User: The target is a YolD-like family protein from Bacillales: MSIFGYPADIIHKSAILDEWNRVTDYNSIPKKAKVVEEQKLIKNDKGEDVISIAEIHLEGIQDIKTQDYFLYTNALGKEIRYDIKHIEIKKNIGTDDVKKVIIYG

The starting binder is a nanobody (VHH): EVQLVESGGGLVQAGGSLRLSCAASGFTVSSYGMGWYRQAPGKQRVVVASINSGGGTIYPDSVKGRFTISRDNAKNTVYLQMNSLKPEDTAVYYCAKDLKPDDYGFPHWGQGTQVTVSS

Predicted complex (target, then binder):
Amino acid sequence: MSIFGYPADIIHKSAILDEWNRVTDYNSIPKKAKVVEEQKLIKNDKGEDVISIAEIHLEGIQDIKTQDYFLYTNALGKEIRYDIKHIEIKKNIGTDDVKKVIIYG
Amino acid sequence: EVQLVESGGGLVQAGGSLRLSCAASGFTVSSYGMGWYRQAPGKQRVVVASINSGGGTIYPDSVKGRFTISRDNAKNTVYLQMNSLKPEDTAVYYCAKDLKPDDYGFPHWGQGTQVTVSS
């Protein structure tokens, strides 16, 4: 799948929503990611400061909703759940093609 | 009390098949997302098959077409049919019960069953 620096296995819990946008279930989607475990102060889409404890880098276009979450086992063997605080989309220079998505959790 | 008991693992030659079973108690398997995960020594636990409460299934490319998750609601049991097995499929396989949407935490895991694929 990933050749250039997406070495981690991660589980994307993709929310299934009803017509009222409430989560009713999740799909468990295996993904390759680069996981950077680092505490950072970031700005959300309202301009508020929030603390992110990890960046999850996913190659290319992704179907991710704010109700989704991720499960990850880090290098120390610890199981971690990341709820989404912010989604950043990176595009290739000069195009609308998505290069990667960064999830701040 | 939620219990998940896996069985059906063992030693098999490459190209062979196994069917894993997960007997569940303390909940109804059709009401939850269920899944099969595997973990090889020194590796992360990864999902190899999942089935949501509506019956939708998802597989990673590495096993798609070879593995099939199913459930038997009358027996409250989830299965993993594994065909065309390869040495890289060698791992401990775990049955998992997913959370309900408002729960926080991790899936419930069984104790696991060893699958070893020899070349």
């Amino acid at each position: 799948m990933s050749i250039f620096g997406y070495p981690a296995d991660i589980i994307h819990k993709s929310a299934i929503l009803d017509e009222w946008n409430r989560v009713t279930d999740y799909n468990s989607i295996p993904k390759k990611a680069k996981v950077v475990e680092e505490q950072k102060l970031i700005k959300n889409d309202k301009g508020e400061d929030v603390i992110s404890i990890a960046e999850i880098h996913l190659e290319g276009i992704q179907d991710i909703k704010t109700q989704d979450y991720f499960l990850y086992t880090n290098a120390l063997g610890k199981e971690i759940r990341y709820d989404i605080k912010h989604i950043e989309i990176k595009k290739n220079i000069g195009t609308d093609d998505v290069k990667k998505v960064i999830i701040y959790g | 009390e939620v219990q998940l008991v896996e069985s059906g693992g063992g030693l098999v030659q490459a190209g062979g098949s196994l069917r894993l079973s997960c007997a569940a108690s303390g909940f109804t398997v059709s009401s939850y997302g269920m899944g099969w995960y595997r973990q090889a020594p020194g590796k992360q636990r990864v999902v190899v098959a999942s089935i949501n409460s509506g019956g939708g299934t998802i597989y990673p490319d590495s096993v798609k077409g070879r593995f099939t998750i199913s459930r038997d609601n009358a027996k409250n049991t989830v299965y993993l049919q594994m065909n065309s097995l390869k040495p890289e499929d060698t791992a401990v396989y775990y049955c998992a019960k997913d959370l309900k949407p408002d729960d926080y935490g991790f899936p419930h895991w069984g104790q696991g069953t060893q699958v070893t694929v020899s070349s």

Where does it sit on the target?

Model: It lies across a site made mostly of strands. Its CDR2 meets the target's Ile16, Asp25, Asn27 and Ser28, while CDR3 reaches Lys13, Val23 and Thr24 and a patch around Leu71 and Arg81. The framework also takes part, notably at the target's Asp9, Ile11 and Pro30. Numbering runs sequentially along each chain and follows no antibody scheme. All structures and binding effects here are computed, not measured.

User: What happens on changing the binder's Gly105 to Tyr?

Model: Gly105, in CDR3, only grazes the target's Arg81. The mutant ranks lower than the parent, meaning the best design so far, so it is set aside. It has no reliable predicted placement. The loop may need glycine's flexibility or lack room for a ring.

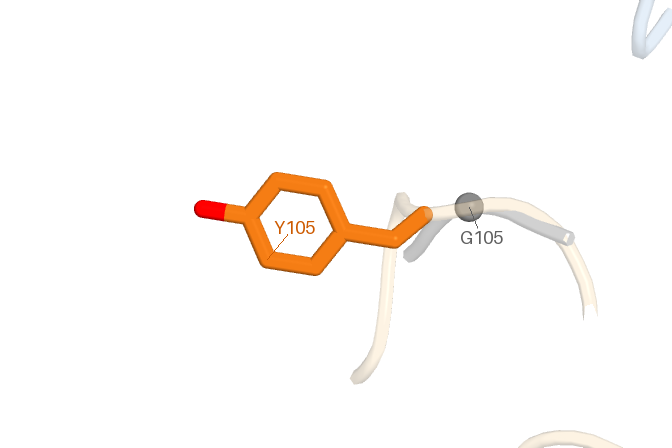
Gly105 to Tyr, with the old residue gray and the new one orange; target residues, blue in close-ups, are too distant to appear here. Each close-up shows one of several predicted models, with close polar atoms joined by dashes; some don't hold up in repeat predictions, and the text doesn't count them.

User: What about Ser50 to Gln, Ser53 to Arg and Gly105 to Asp together?

Model: In CDR2, Ser50 hydrogen-bonds to the backbone of the target's Ser28, and Ser53 to its Asp25. Gly105 lies at the edge of target Arg81. This combination ranks far lower, and its pose is uncertain. Longer side chains may disrupt the serines' close-range bonds, but no single substitution can be blamed.

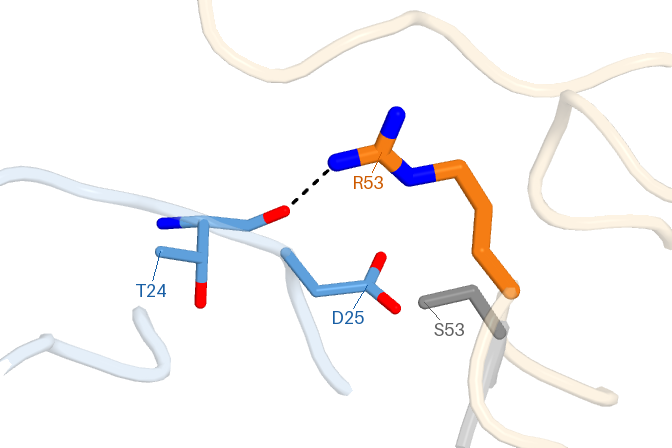
Ser53 to Arg, with the target's Thr24 and Asp25.

User: And Asn52 to Met?

Model: Asn52, in CDR2, rests against the target's Ile16 and hydrogen-bonds to its Asn27. The substitution is predicted to impair binding severely, and no dependable complex emerges. Methionine offers hydrophobic surface but lacks the amide, which suggests that the polar contact matters.

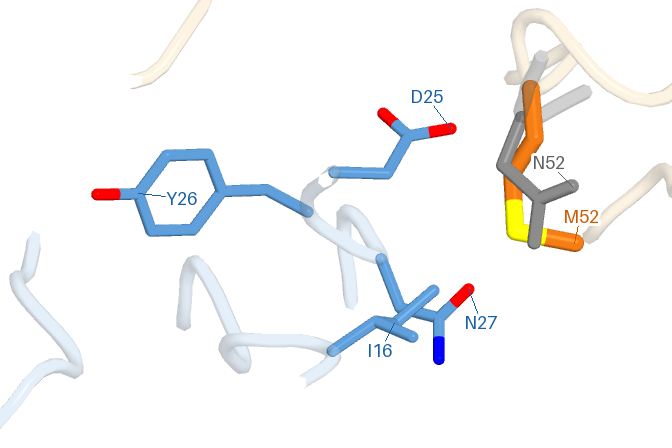
Asn52 to Met among the target's Ile16, Asp25, Tyr26 and Asn27.

User: How does Pro101 to Trp fare?

Model: Pro101, in CDR3, lies against the target's Val23 and Thr24. The mutant ranks higher and becomes the parent. Trp101 contacts target Arg22 and Val23 and forms a backbone-to-backbone hydrogen bond with Val23. Elsewhere, the backbones of binder Gly33 and Arg45 gain hydrogen bonds to target Asp25 and Thr73, respectively, and binder Gln44 settles against Thr73. Tryptophan brings a broad ring and the backbone NH that proline lacks, and either could help at this target loop.

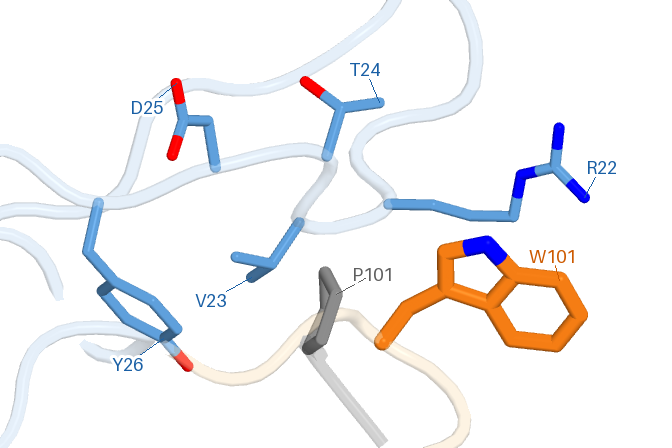
Pro101 to Trp beside the target stretch from Arg22 to Tyr26.

User: What does Ile58 to Gln do?

Model: Ile58, in CDR2, leans on the target's Asn27. With glutamine there, the design ranks lower. Gln58 only skims target Ser28 and Ile29, although binder Arg45 gains a salt bridge to target Glu79. Losing the packing against Asn27 probably outweighs that gain.

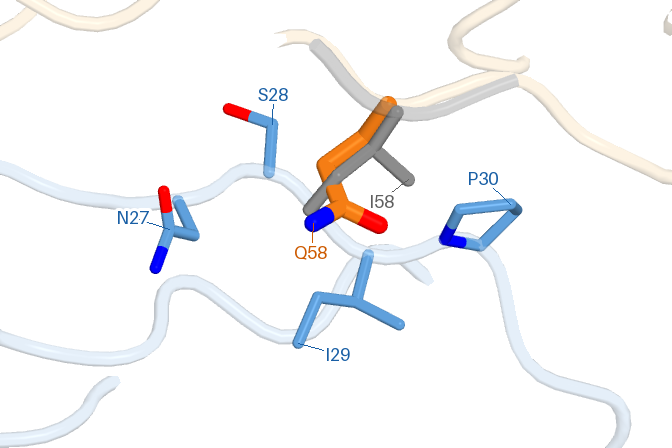
Ile58 to Gln, with the target's Asn27, Ser28, Ile29 and Pro30.

User: Suppose we combine Tyr32 to Lys, Ser50 to Arg and Ser53 to Arg?

Model: Tyr32, in CDR1, brushes the target's Asp25, while Ser50 and Ser53 hydrogen-bond to its Ser28 and Asp25. The mutant ranks far below the parent and cannot be placed with confidence. Positive charges might seem suited to an aspartate, but three long cationic side chains may crowd the site and repel one another.

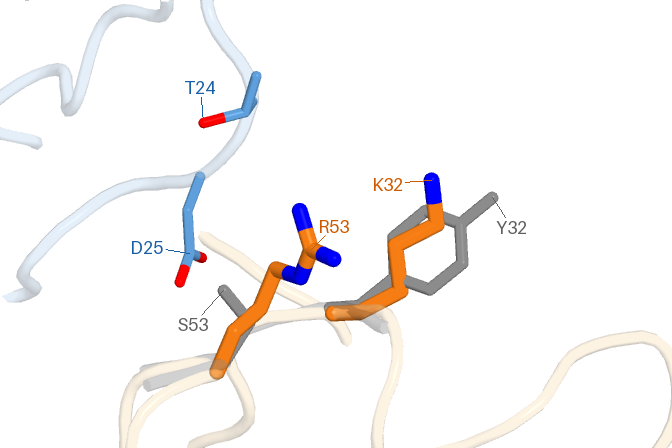
Ser53 to Arg and Tyr32 to Lys, overlaid on the parent's pose near the target's Thr24 and Asp25.

User: What about Ser50 to Thr alone?

Model: Ser50 hydrogen-bonds to the target backbone at Ser28. Threonine is predicted to impair binding greatly, leaving no trustworthy pose. It keeps the hydroxyl and adds only a methyl group, so the likely problem is tight space or a hydroxyl turned away from its partner.

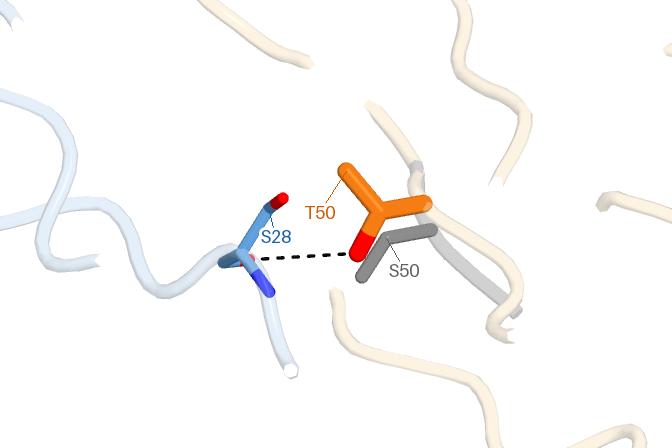
Ser50 to Thr next to the target's Ser28.

User: How about Gly33 to Ala, Ile58 to His and Phe106 to Gln?

Model: Gly33, in CDR1, bonds through its backbone to the target's Asp25, and Ile58 contacts its Asn27. Phe106, in CDR3, covers target Leu71, Glu79, Ile80 and Arg81. Together the substitutions rank much lower, with the binding arrangement unresolved. All three CDRs change at once, so their effects cannot be separated.

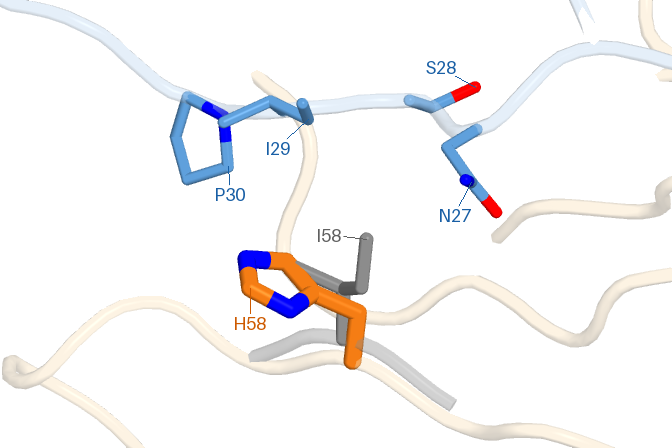
Ile58 to His, superimposed on the parent's pose, with target residues Asn27 to Pro30.

User: What comes of Leu99 to Tyr?

Model: Leu99, in CDR3, sits against the target's Tyr69. This mutant ranks far lower. Its contacts cannot be read reliably, but a longer, rigid aromatic side chain may not fit the space that leucine occupies.

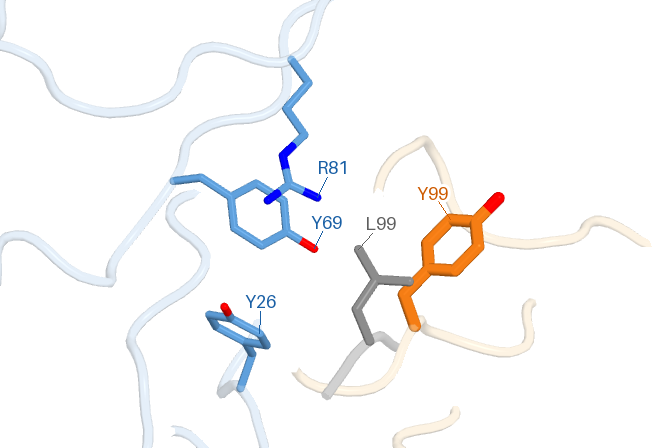
Leu99 to Tyr, with the target's Tyr26, Tyr69 and Arg81.

User: And Leu99 to Ile?

Model: The starting point is the same contact with target Tyr69, and the substitution is predicted to impair binding sharply. Ile99 still touches Tyr69. Binder Asp98 gains a hydrogen bond to that tyrosine and is no longer close to the like-charged target Asp25, and binder Trp109 gains packing and a hydrogen bond with target Glu79. Meanwhile, binder Gln44 loses its packing and Arg45 its backbone bond at target Thr73. These mixed changes do not explain so large a drop.

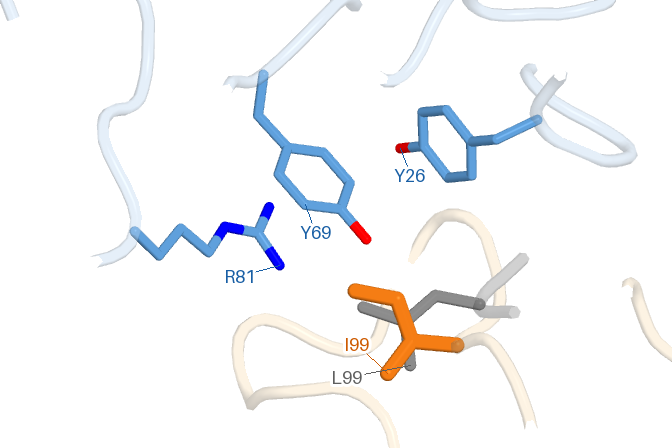
Leu99 to Ile, with the target's Tyr26, Tyr69 and Arg81.

User: What if Leu99 to Pro, Phe106 to Asn and Pro107 to Ile come together?

Model: All are in CDR3. Leu99 touches the target's Tyr69, Phe106 its Leu71 and Glu79 to Arg81, and Pro107 its Leu71. The combination is predicted to improve binding and joins Trp101 in the new parent. Pro99 now rests on target Tyr26, Asn106 has no consistent partner, and Ile107 only grazes target Lys13, Tyr69 and Leu71. Binder Ser50 also loses its hydrogen bond to target Ser28. With so much contact given up, the gain is not obvious from the interface. Proline may stiffen the loop usefully against the tyrosine ring, but the credit belongs to the set.

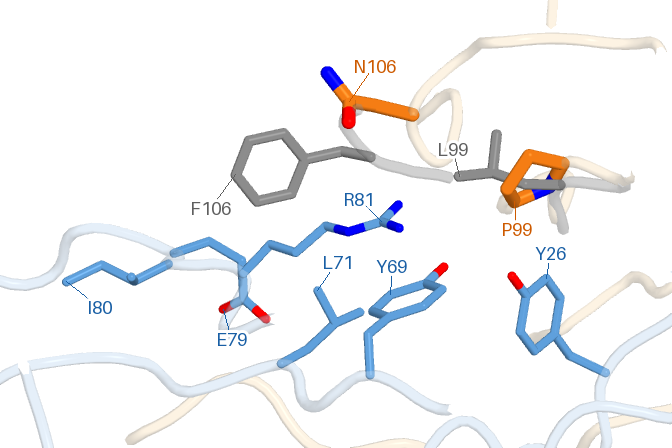
Leu99 to Pro and Phe106 to Asn, with the target's Tyr26, Tyr69, Leu71 and Glu79 to Arg81.

User: How does Asn52 to Tyr compare with that parent?

Model: Asn52 still touches the target's Ile16 and hydrogen-bonds to its Asn27. The mutant ranks far lower, without a convincing pose. Both tyrosine and methionine are larger and remove the amide, so this position appears to need a compact polar group.

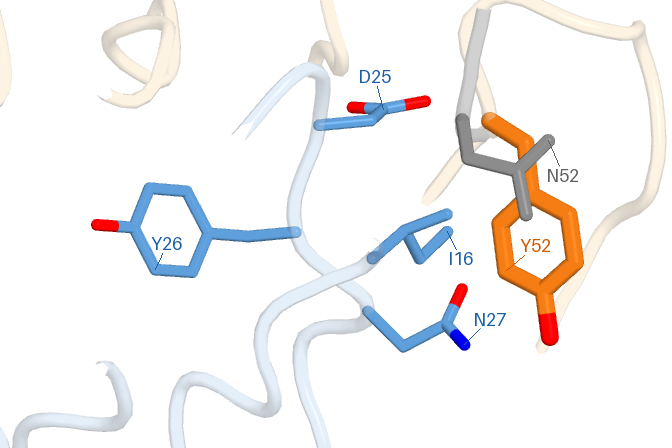
Asn52 to Tyr, overlaid on the parent's pose, with the target's Ile16, Asp25, Tyr26 and Asn27.

User: What about Ser53 to Tyr, Gly105 to Tyr and Ile107 to Met?

Model: Ser53 bonds to the target's Asp25 through both backbone and side chain. Gly105 has only marginal contact with target Arg81, as Ile107 does with Lys13, Tyr69 and Leu71. The trio is predicted to impair binding heavily, and its placement is unclear. Replacing the serine may contribute, as may Tyr105, which ranks lower on its own in the starting design.

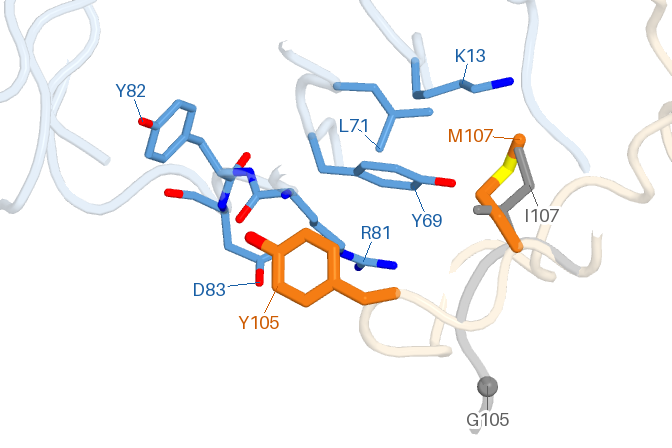
Ile107 to Met and Gly105 to Tyr, laid onto the parent's pose, with target residues including Lys13, Tyr69, Leu71 and Arg81.

User: What is the effect of Lys100 to Pro?

Model: Lys100, in CDR3, lies along the target's Thr24. Proline here ranks much lower and gives no reliable pose. It removes a long side chain and a backbone NH, and directly after Pro99 it may force a loop shape that displaces Trp101.

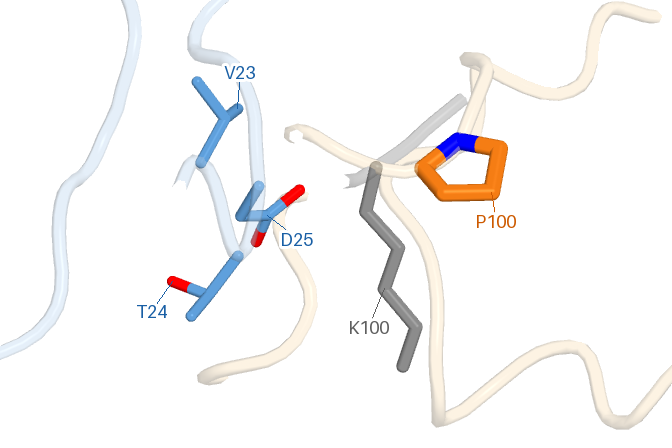
Lys100 to Pro, superimposed on the parent's pose, with the target's Val23, Thr24 and Asp25.

User: And Ser53 to Asn?

Model: This isolates the serine that hydrogen-bonds to the target's Asp25. The mutant ranks far below the parent, and its contacts are uncertain. Asparagine can also donate hydrogen bonds, so polarity alone seems insufficient. Serine's short reach probably lets its hydroxyl and backbone engage the aspartate together.

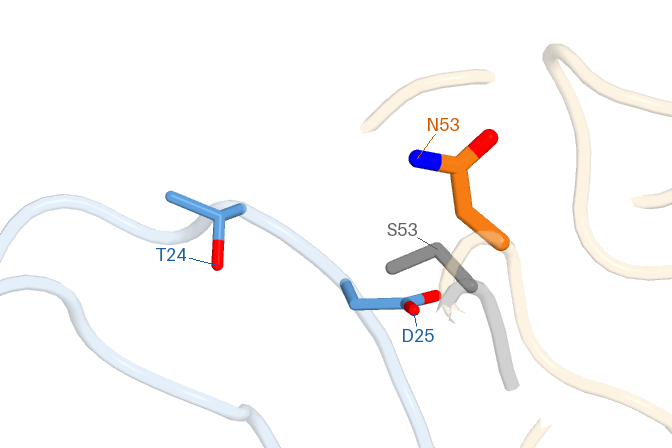
Ser53 to Asn beside the target's Thr24 and Asp25.

User: How do Ser50 to Tyr, Ser53 to Arg and Trp101 to Ile fare together?

Model: In this parent, Ser50 only brushes the target's Ser28, Ser53 bonds to its Asp25, and Trp101 engages its Arg22 and Val23. These substitutions are predicted to impair binding strongly, with no well-defined complex. Crowding in CDR2 and loss of the tryptophan ring are both plausible causes.

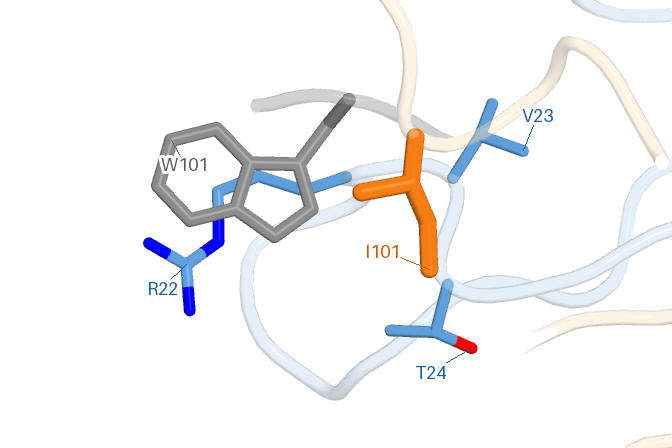
Trp101 to Ile, overlaid on the parent's pose, with the target's Arg22, Val23 and Thr24.

User: What about Trp101 to Pro, restoring the starting residue?

Model: Trp101 lies against the target's Arg22 and Val23 and shares a backbone hydrogen bond with Val23. The reversal ranks far lower. Pro101 keeps only the packing against Val23. Binder Asp98 and Pro99 lose contact with target Tyr26, and Lys100 with target Thr24, although binder Trp109 gains contact with target Glu79. This suggests that tryptophan helps hold the neighboring CDR3 stretch against the target.

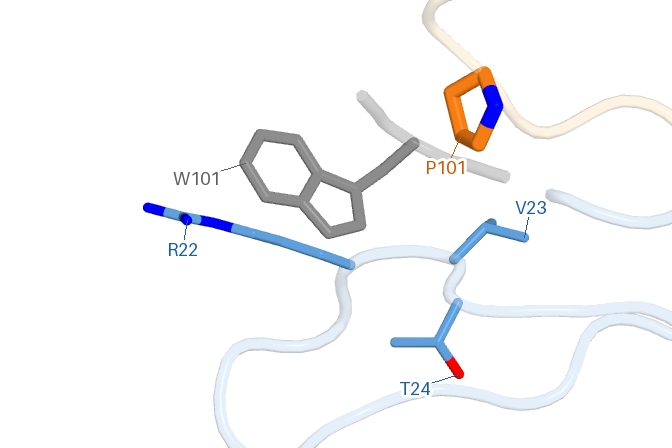
Trp101 to Pro, with the target's Arg22, Val23 and Thr24.

User: What happens with Ile58 to Val?

Model: Ile58 rests against the target's Asn27. Valine ranks lower, so the parent stays. Val58 makes only glancing contact with target Ser28 and Pro30, while binder Arg45 gains packing and a salt bridge with target Glu79. As with glutamine, the Asn27 contact disappears, so isoleucine's extra carbon probably supplies useful reach.

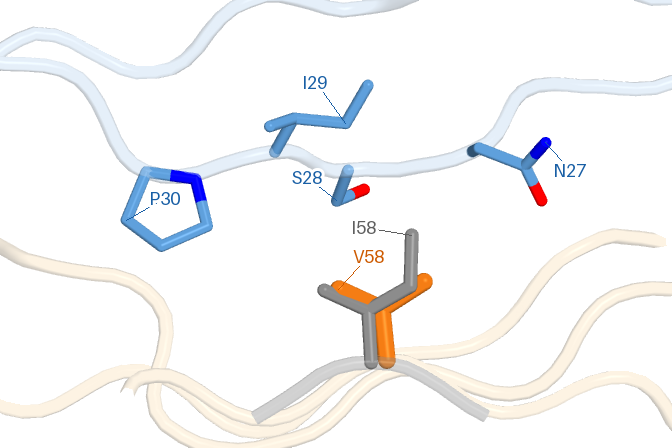
Ile58 to Val, with the target's Asn27, Ser28, Ile29 and Pro30.

User: Which design is best overall?

Model: The one carrying Leu99 to Pro, Pro101 to Trp, Phe106 to Asn and Pro107 to Ile. It ranks far higher than the start, and its interface is predicted with confidence.

Its sequence is: EVQLVESGGGLVQAGGSLRLSCAASGFTVSSYGMGWYRQAPGKQRVVVASINSGGGTIYPDSVKGRFTISRDNAKNTVYLQMNSLKPEDTAVYYCAKDPKWDDYGNIHWGQGTQVTVSS

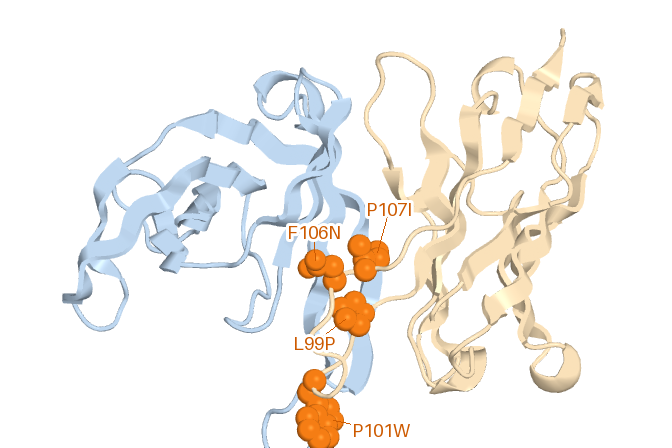
The whole final complex, with the target pale blue, the binder pale orange and the side chains that differ from the start as orange spheres.

User: So what does this target want from a binder?

Model: The predictions favor a CDR3 that follows the target from Arg22 to Tyr26. Tryptophan at binder position 101 has the clearest support, offering a large ring and backbone pairing with target Val23. Beside it, Lys100 meets target Thr24, Pro99 meets Tyr26, and Asp98 forms a salt bridge with Lys13. Pro99, Asn106 and Ile107 are supported only as a group.

In CDR2, they favor small polar side chains: Ser53 for target Asp25, Asn52 for target Ile16 and Asn27, and serine at 50. Position 58 does best with isoleucine, which reaches Asn27. Binder Gly33 adds a backbone bond to Asp25. The framework's Tyr37, Gln44 through Val47, Pro60 and Trp109 complete the modelled interface around target Asp9, Ile11, Lys13, Pro30, Leu71 and Thr73, though no mutant tests them.

The predictions argue against enlarging binder residues 50, 52 or 53, and against glutamine or valine at 58, tyrosine or isoleucine at 99, proline at 100 or 101, and tyrosine at 105.